# Nanobody variants against a PEGA domain-containing protein

The target is a PEGA domain-containing protein from Streptomycetaceae: MSTYGIISLYRMVEQLEGSMSALRVLIDGAVAGRIRVGTRVEFPVAPGTHLVRLSWWGGIGSAPLVLDVPPGSRHQLLARSVGLRDSRFRLGRSISLTVISSSGA

The starting nanobody, numbered sequentially along its chain: EVQLVESGGGLVQAGGSLRLSCAASGFTIDFILMGWYRQAPGKQRVVVAIIFDDGSTFYPDSVKGRFTISRDNAKNTVYLQMNSLKPEDTAVYYCAKEGLSGNYGTTHWGQGTQVTVSS

Predicted complex (target, then binder):
């Protein structure tokens, strides 16, 4: 029996008028859950390489993040809004998804 | 009841240092995500530091290398050490606690402490 890994995702507060809408969390192309501003949600996953992406209901979200998840590991990810004035990301809100820390069993 | 009380703000000259404290009550900070935000006049409140329950940290580029967030679990207190202060760091600084997970979690905020950096 393989020991699962954990993807822990925190969505950072960007403004006091935070959105009540949740972002969709996609792992390997499937919706694994949703995350609201200022909250942290954890997703158990099988060991291996996973593709993690966030998606707004209008289709714009984060670039995919490739994450290697050894058995028993835990990975803290941070989701944040990036500037809306960047010309390369002018399709509404853009989300940065990054790994803050990783630890093993 | 959750309460966050910031202290340590004040007037300081550019290049100086200041240490902010956030005393927490109503919960223990040991395994809670905590952060510092700031709001300059006429601007939105923005992040300056986050400390995760595993001790890892996040800083935006504007303060990275100058600001350090830390925690003292025995005192139930979070700190922000601010070095090499610049006039653009002038703001009200707020301590923040992560919101509860689920449908309706909101970040808890302190009342703020003013930091003024003069040239």
């Amino acid at each position: 029996m393989s020991t699962y890994g954990i993807i822990s995702l925190y969505r950072m507060v960007e403004q006091l008028e935070g959105s009540m809408s949740a972002l969709r969390v996609l792992i390997d192309g499937a919706v694994a859950g949703r995350i609201r501003v200022g909250t942290r949600v954890e997703f158990p996953v099988a060991p291996g390489t996973h593709l993690v992406r966030l998606s707004w209901w209008g289709g714009i979200g984060s670039a995919p993040l490739v994450l290697d998840v050894p058995p028993g590991s835990r990975h803290q990810l941070l989701a944040r809004s990036v500037g809306l004035r960047d010309s390369r990301f002018r399709l509404g809100r853009s989300i940065s998804l990054t790994v803050i820390s990783s630890s093993g069993a | 009841e959750v309460q966050l009380v910031e202290s340590g703000g004040g007037l300081v000259q550019a290049g100086g240092s200041l240490r902010l404290s956030c005393a927490a009550s109503g919960f223990t900070i040991d395994f809670i995500l905590m952060g510092w935000y700031r709001q300059a006049p006429g601007k939105q409140r923005v992040v300056v530091a986050i400390i995760f329950d595993d001790g890892s940290t996040f800083y935006p580029d504007s303060v990275k290398g100058r600001f350090t967030i830390s925690r003292d679990n025995a005192k139930n207190t979070v700190y922000l050490q601010m070095n090499s202060l610049k006039p653009e760091d002038t703001a009200v600084y707020y301590c923040a606690k992560e919101g509860l997970s689920g449908n309706y979690g909101t970040t808890h905020w302190g009342q703020g402490t003013q930091v003024t950096v003069s040239s």

All structures and outcomes here are computed predictions, and nothing has been measured in a lab.

## CDR3 and CDR1 around target Tyr10

Step 1. The binder's Thr107, in CDR3, only grazes target Val13 and Gly38. What does the mutation T107I do?

Result: The variant is predicted to bind far worse than the start, which remains the running best. The model cannot place it reliably on the target, and threonine's faint contacts do not explain so large a loss.

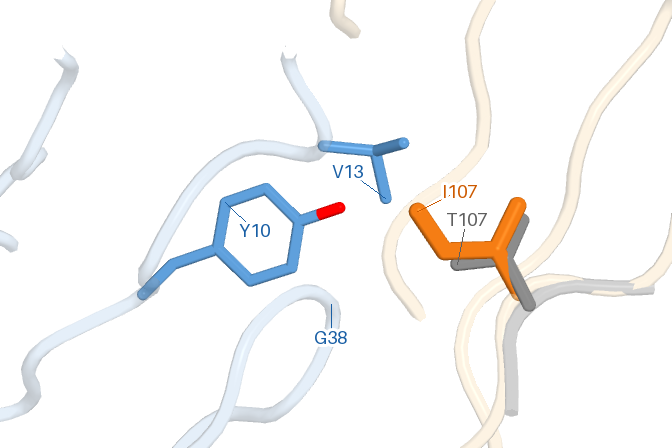
T107I overlaid on the earlier pose, with the old side chain in gray, the new one in orange and target Tyr10, Val13 and Gly38 in blue. These views use one predicted model apiece and draw its polar contacts as dashes; a bond that most other predictions lack is treated as absent in the text.

Step 2. In CDR1, Leu33 rests against the ring of target Tyr10. How does L33D fare?

Result: Predicted affinity falls sharply, and leucine stays. No dependable pose emerges. Aspartate is short, charged and costly to remove from water, so it is probably a poor partner for this aromatic surface.

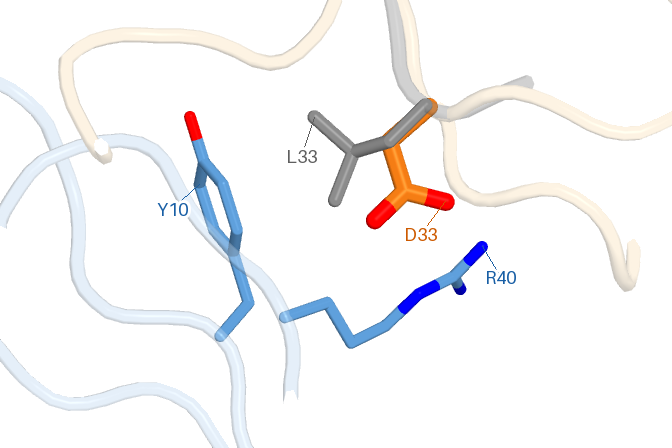
L33D on the earlier pose, beside target Tyr10 and Arg40.

Step 3. Glu98 in CDR3 forms a salt bridge with target Arg40. What happens with E98W?

Result: This is a large predicted loss, so the start is kept. The variant's contacts are uncertain, but tryptophan's bulky double ring may not fit the space that a slender polar side chain occupies.

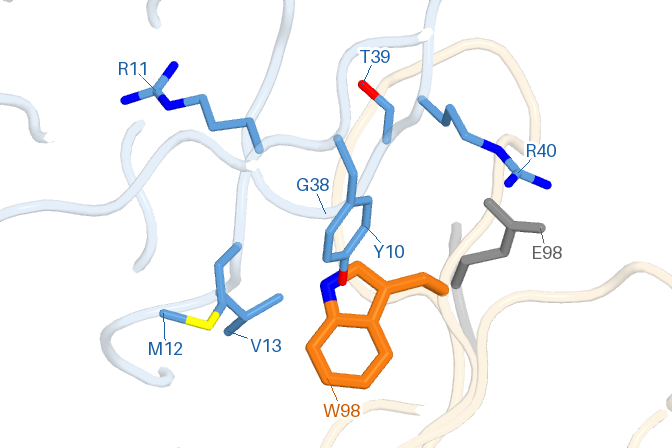
E98W superimposed on the earlier pose, with target Tyr10 to Val13 and Gly38 to Arg40.

Step 4. L33I replaces the binder's Leu33, which lies against target Tyr10, with its isomer. Does the shape matter?

Result: The variant is predicted to bind far better and becomes the running best. Ile33 keeps the contact with target Tyr10 and also meets Arg40. Isoleucine branches closer to the backbone than leucine, which may put its nonpolar surface within reach of both residues.

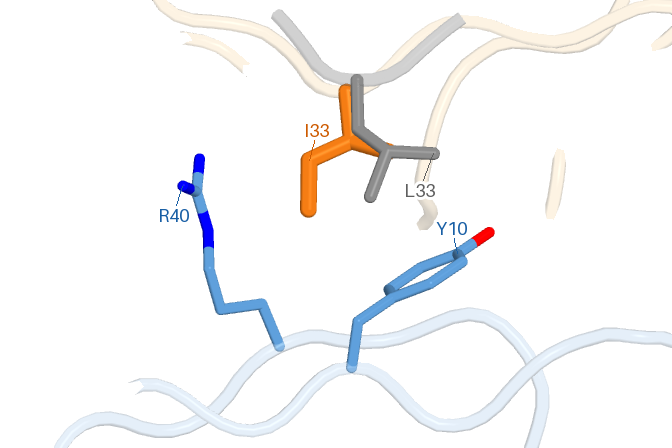
L33I next to target Tyr10 and Arg40.

Step 5. The binder's Ile33 now touches target Tyr10 and Arg40. What comes of adding a ring with I33Y?

Result: It scores far below the running best, and Ile33 is retained. The model finds no convincing arrangement for the pair. Tyrosine can stack with both rings and arginines, but here it probably lacks the room.

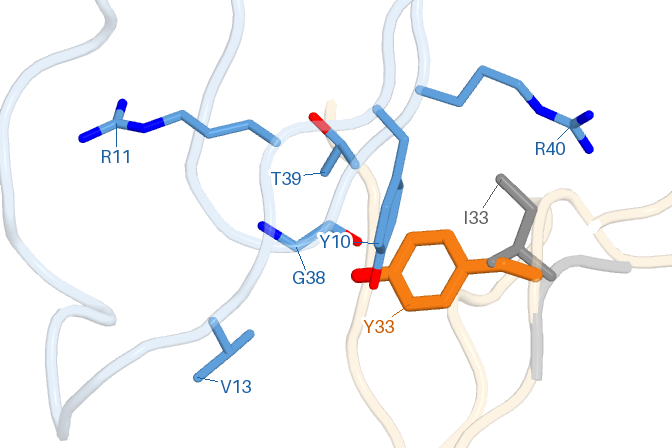
I33Y on the earlier pose, among target residues including Tyr10, Val13 and Arg40.

Step 6. Phe31 in CDR1 hydrogen-bonds to target Arg40 through its backbone. What is the effect of F31L?

Result: Predicted affinity is about the same, and the running best keeps Phe31. Leu31 makes the same hydrogen bond. Because the main chain supplies that contact, the choice between these two nonpolar side chains seems to matter little.

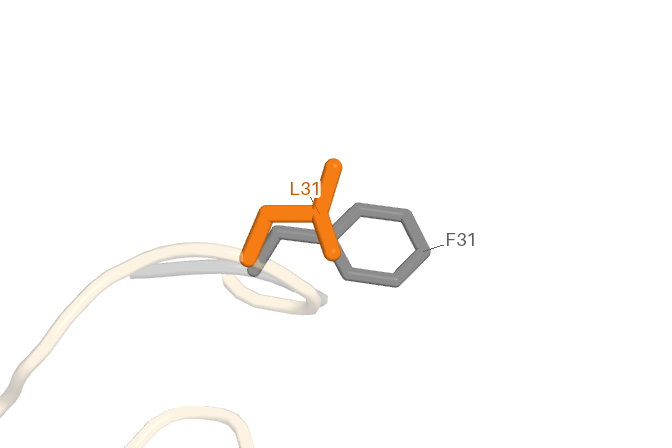
F31L, with no target residue near enough to be drawn.

## CDR3 and CDR2 around target Arg40

Step 7. Gly105 in CDR3 brushes target Val37 and Thr39. How does the design respond to G105T?

Result: By the model, it is much less likely to bind, so glycine stays. Its placement on the target is unclear. Glycine allows close approaches and backbone angles that a branched residue resists, so threonine may crowd the target or distort the loop.

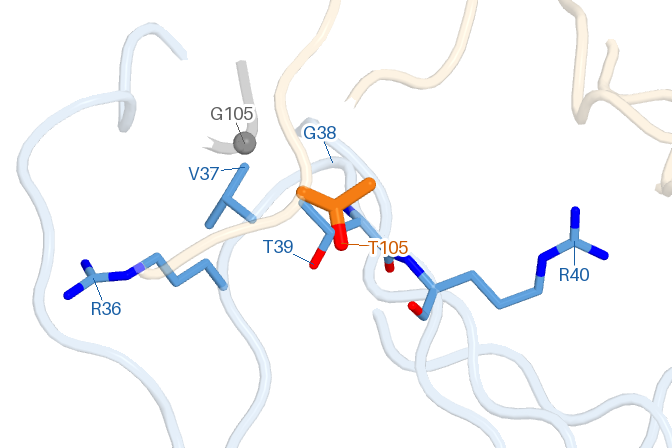
G105T laid over the earlier pose, alongside target Arg36 to Arg40.

Step 8. In the running best, Asp53 of CDR2 forms salt bridges with target Arg40 and Arg74. What does D53Y do?

Result: Predicted affinity falls steeply, and the mutation is dropped. There is no trustworthy pose to inspect. Tyrosine removes a negative charge and adds bulk beside two arginines, and either change could be responsible.

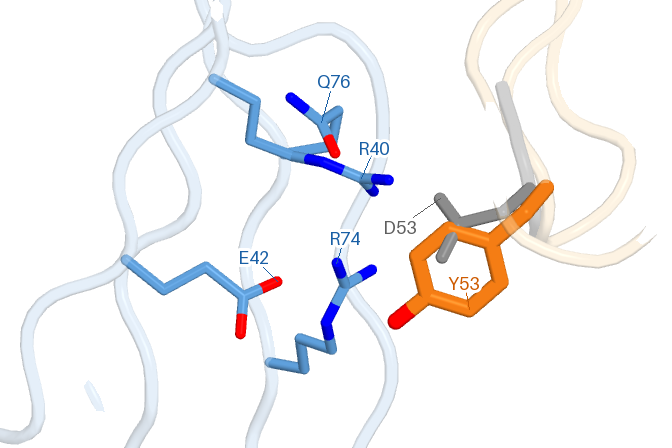
D53Y on the earlier pose, with target Arg40, Glu42, Arg74 and Gln76.

Step 9. E98D shortens the binder's Glu98, a salt-bridge partner of target Arg40, by one carbon. How does it compare?

Result: It scores far below the running best and is set aside. Asp98 lies against target Tyr10 without bridging to Arg40, and the binder's Asp53 loses its bridge to target Arg74. A plausible cost is that the shorter side chain leaves a charge unpaired next to an aromatic ring.

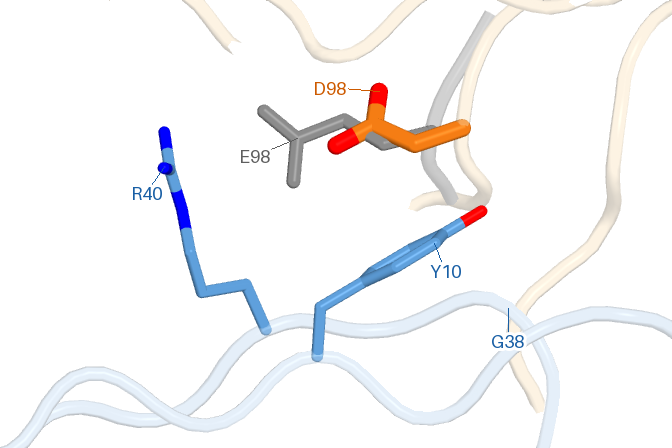
E98D near target Tyr10, Gly38 and Arg40.

Step 10. D53E lengthens the binder's Asp53, which pairs with target Arg40 and Arg74, by one carbon. What follows?

Result: The variant is predicted to bind much worse, so Asp53 remains. Glu53 still bridges to both arginines, but it comes close to target Glu42, and the binder shifts its position. Repulsion between the two acids is a likely cause, suggesting that this site needs its negative charge on a short side chain.

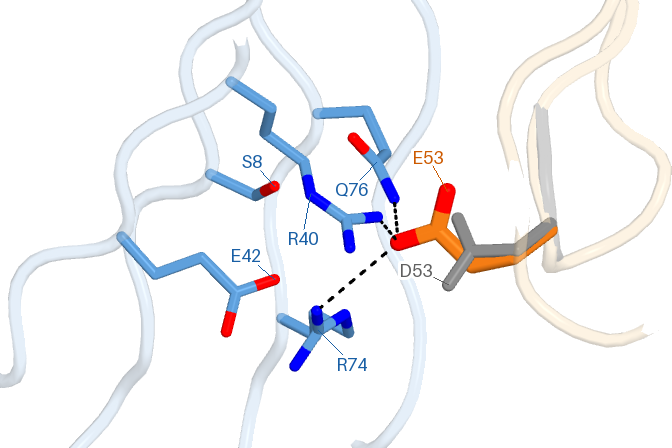
D53E among target Ser8, Arg40, Glu42, Arg74 and Gln76.

## The surface facing target Tyr10 and Met12

Step 11. The binder's Ile33 sits against target Tyr10 and Arg40. What happens when I33A trims it to a methyl group?

Result: A large predicted loss follows, and the running best stands. The model settles on no reliable complex. Alanine is probably too small to span the two target side chains.

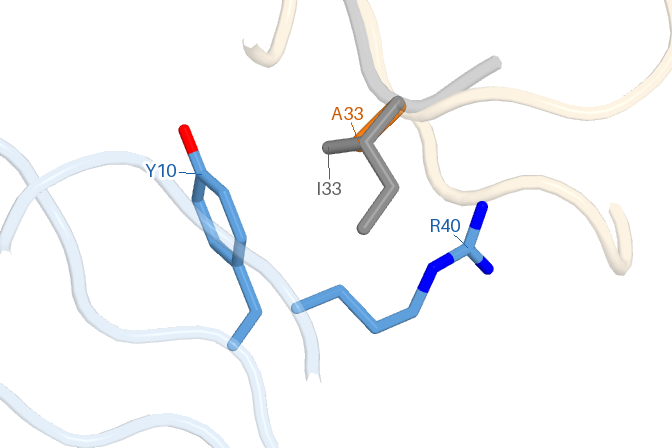
I33A overlaid on the earlier pose, by target Tyr10 and Arg40.

Step 12. Ile50 in CDR2 nestles against target Tyr10 and Met12. How does I50Y fare?

Result: The model rates it far less likely to bind, and Ile50 is kept. The new contacts cannot be read with confidence. A long, rigid ring with a polar tip may be hard to accommodate where compact isoleucine fits.

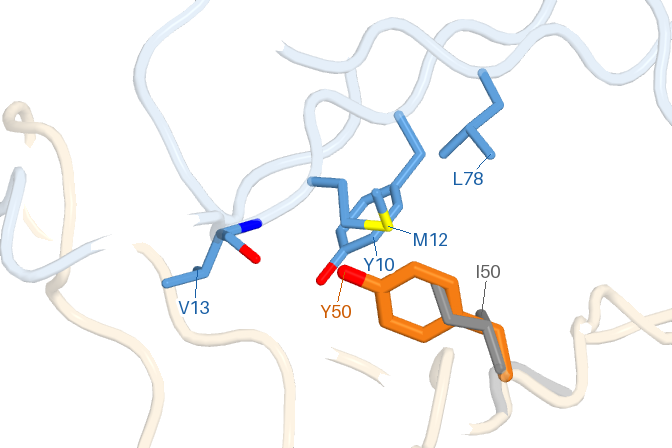
I50Y on the earlier pose, with target Tyr10, Met12, Val13 and Leu78.

Step 13. The binder's Glu98 pairs with target Arg40. What happens when E98Q turns its acid into a neutral amide?

Result: Predicted affinity rises, and the running best is now L33I+E98Q. Gln98 makes only light contact with target Tyr10, Gly38 and Arg40. Elsewhere the binder loses the Phe31 backbone hydrogen bond to target Arg40, the Asp53 salt bridge to target Arg74 and the Ser56 hydrogen bond to target Ser101.

These contacts do not explain the gain. One possibility is that glutamine preserves glutamate's length and shape, unlike aspartate or tryptophan, while being easier to bury than a charge.

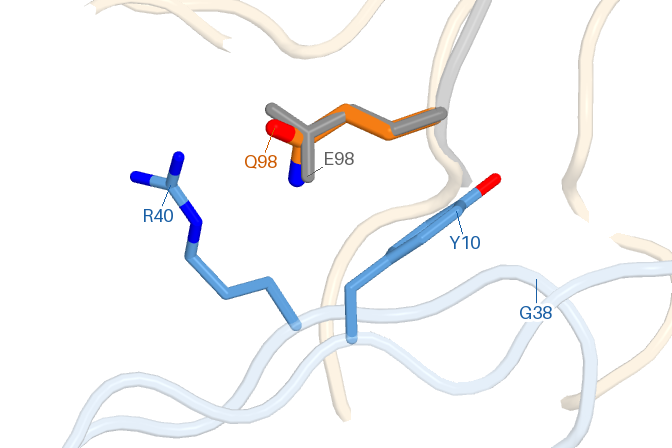
E98Q beside target Tyr10, Gly38 and Arg40.

Step 14. Phe58 in CDR2 lies across target Met12, Leu78 and Arg80. What does the added hydroxyl of F58Y change?

Result: The variant scores about level with the running best, which keeps Phe58. Tyr58 holds the same contacts and adds a hydrogen bond to target Arg80. That bond may simply replace bonds to water, leaving little net benefit.

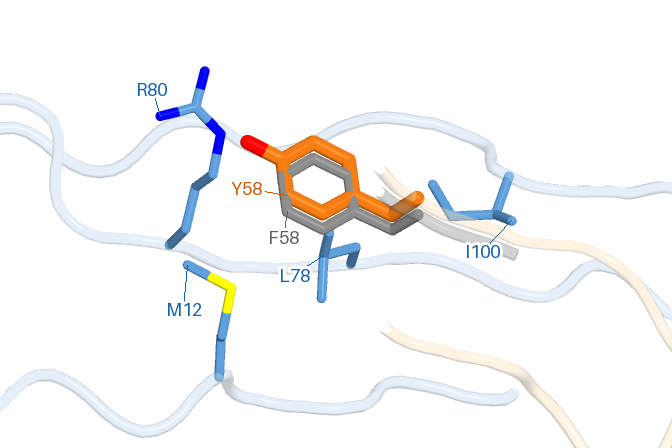
F58Y with target Met12, Leu78, Arg80 and Ile100.

## The middle of CDR3

Step 15. The binder's Tyr104 touches target Met20 in the starting design but has no consistent partner in the running best. What does Y104R do?

Result: Predicted binding is essentially unchanged, and Tyr104 stays. Arg104 finds no lasting contact either. The position probably faces mostly solvent, which would let it accept such different side chains.

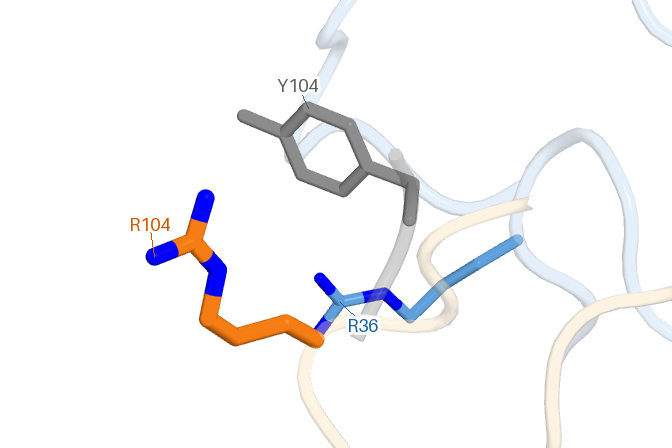
Y104R near target Arg36, with the old binder laid onto the new pose.

Step 16. Leu100 in CDR3 skims target Thr39. How does the polar replacement L100N compare?

Result: There is no clear predicted gain or loss, so the mutation is not carried forward. Asn100 touches target Thr39 just as lightly, suggesting that neither side chain contributes much.

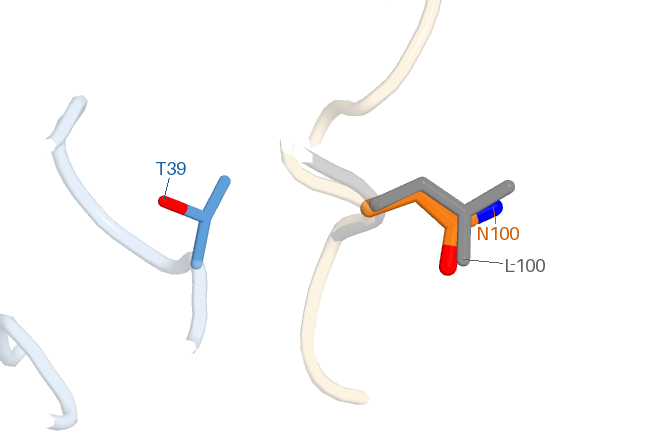
L100N next to target Thr39.

## CDR1 against target Tyr10 and Arg40

Step 17. With Gln98 in the binder, Ile33 still contacts target Tyr10 and Arg40. How does I33A fare in this setting?

Result: It is predicted to bind far worse, and the running best holds. As in step 11, its position on the target is uncertain. The lost nonpolar bulk appears to matter whether binder position 98 is glutamate or glutamine.

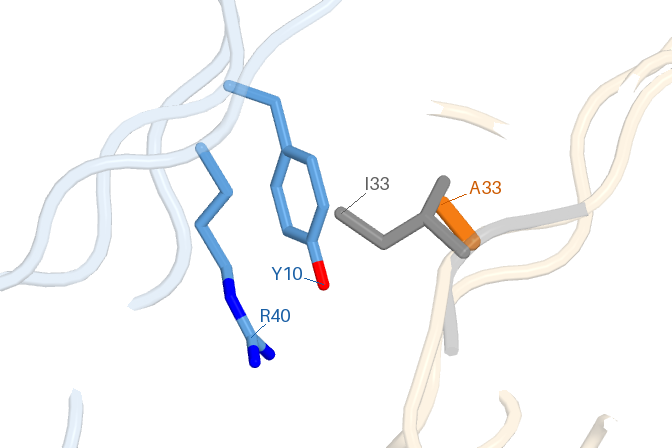
I33A with target Tyr10 and Arg40.

Step 18. I33F puts a wholly nonpolar ring where the binder's Ile33 meets target Tyr10 and Arg40. What is the effect?

Result: Predicted affinity falls a long way, so isoleucine stays. The model offers no secure pose. Since tyrosine also fares poorly here, the likely obstacle is the size and shape of the ring, with or without a hydroxyl.

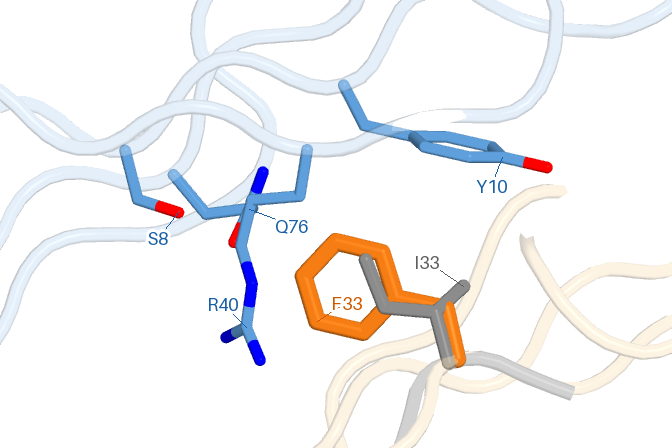
I33F among target Ser8, Tyr10, Arg40 and Gln76.

Step 19. I33D places an acid where the binder's Ile33 touches target Tyr10 and the positively charged Arg40. How does it score?

Result: It scores far below the running best and is not kept. No reliable complex is predicted. As in step 2, any attraction to target Arg40 seems unable to make up for the loss of nonpolar contact with Tyr10.

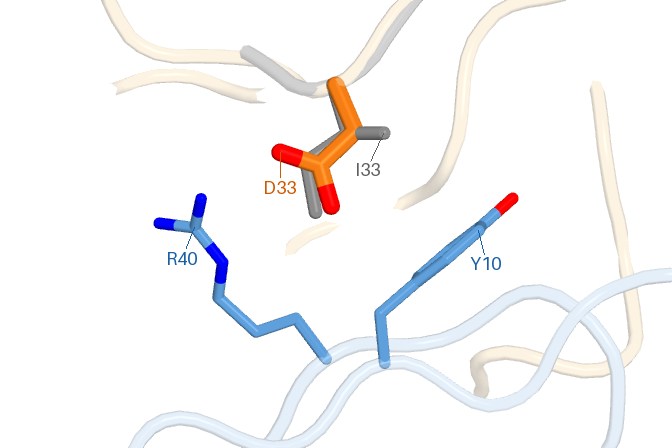
I33D superimposed on the earlier pose, beside target Tyr10 and Arg40.

## The whole interface

The best design overall is L33I+E98Q. It is predicted to bind far better than the start, though confidence in its modelled interface is only moderate.

Its sequence: EVQLVESGGGLVQAGGSLRLSCAASGFTIDFIIMGWYRQAPGKQRVVVAIIFDDGSTFYPDSVKGRFTISRDNAKNTVYLQMNSLKPEDTAVYYCAKQGLSGNYGTTHWGQGTQVTVSS

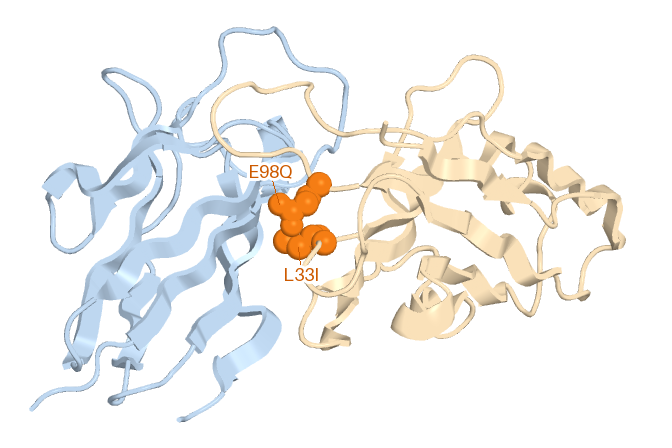
The final complex, with the target in pale blue, the binder in pale orange and the side chains changed by L33I+E98Q as orange spheres.

The predictions favor a closely fitted nonpolar surface over target Tyr10, Met12 and Val13. The binder's Ile33, Ile50 and Phe52 meet Tyr10, while its Val47, Ile50 and Phe58 cover Met12. Framework residues Tyr37 and Trp109 rest on target Val13, and Gln44 lies against target Gln15. Isoleucine is the best residue tried at both 33 and 50, whereas position 58 accepts phenylalanine or tyrosine.

Around target Arg40, the model prefers a short acid at binder position 53, neutral glutamine at 98 and glycine at 105. Hydrogen bonds also join the binder's Tyr37 to the backbone of target Val13, its Asp54 to target Ser101, and its Gly99 backbone to that of target Gly38, although no step mutates these binder residues. Positions 31, 100 and 104 each tolerate the one replacement tried.

In the binder, the predictions argue against a ring, an acid or alanine at 33, tyrosine at 50, tyrosine or glutamate at 53, tryptophan or aspartate at 98, threonine at 105 and isoleucine at 107. Near target Tyr10 and Arg40 they favor matching side-chain length and shape closely, since keeping the charge alone does not preserve predicted affinity.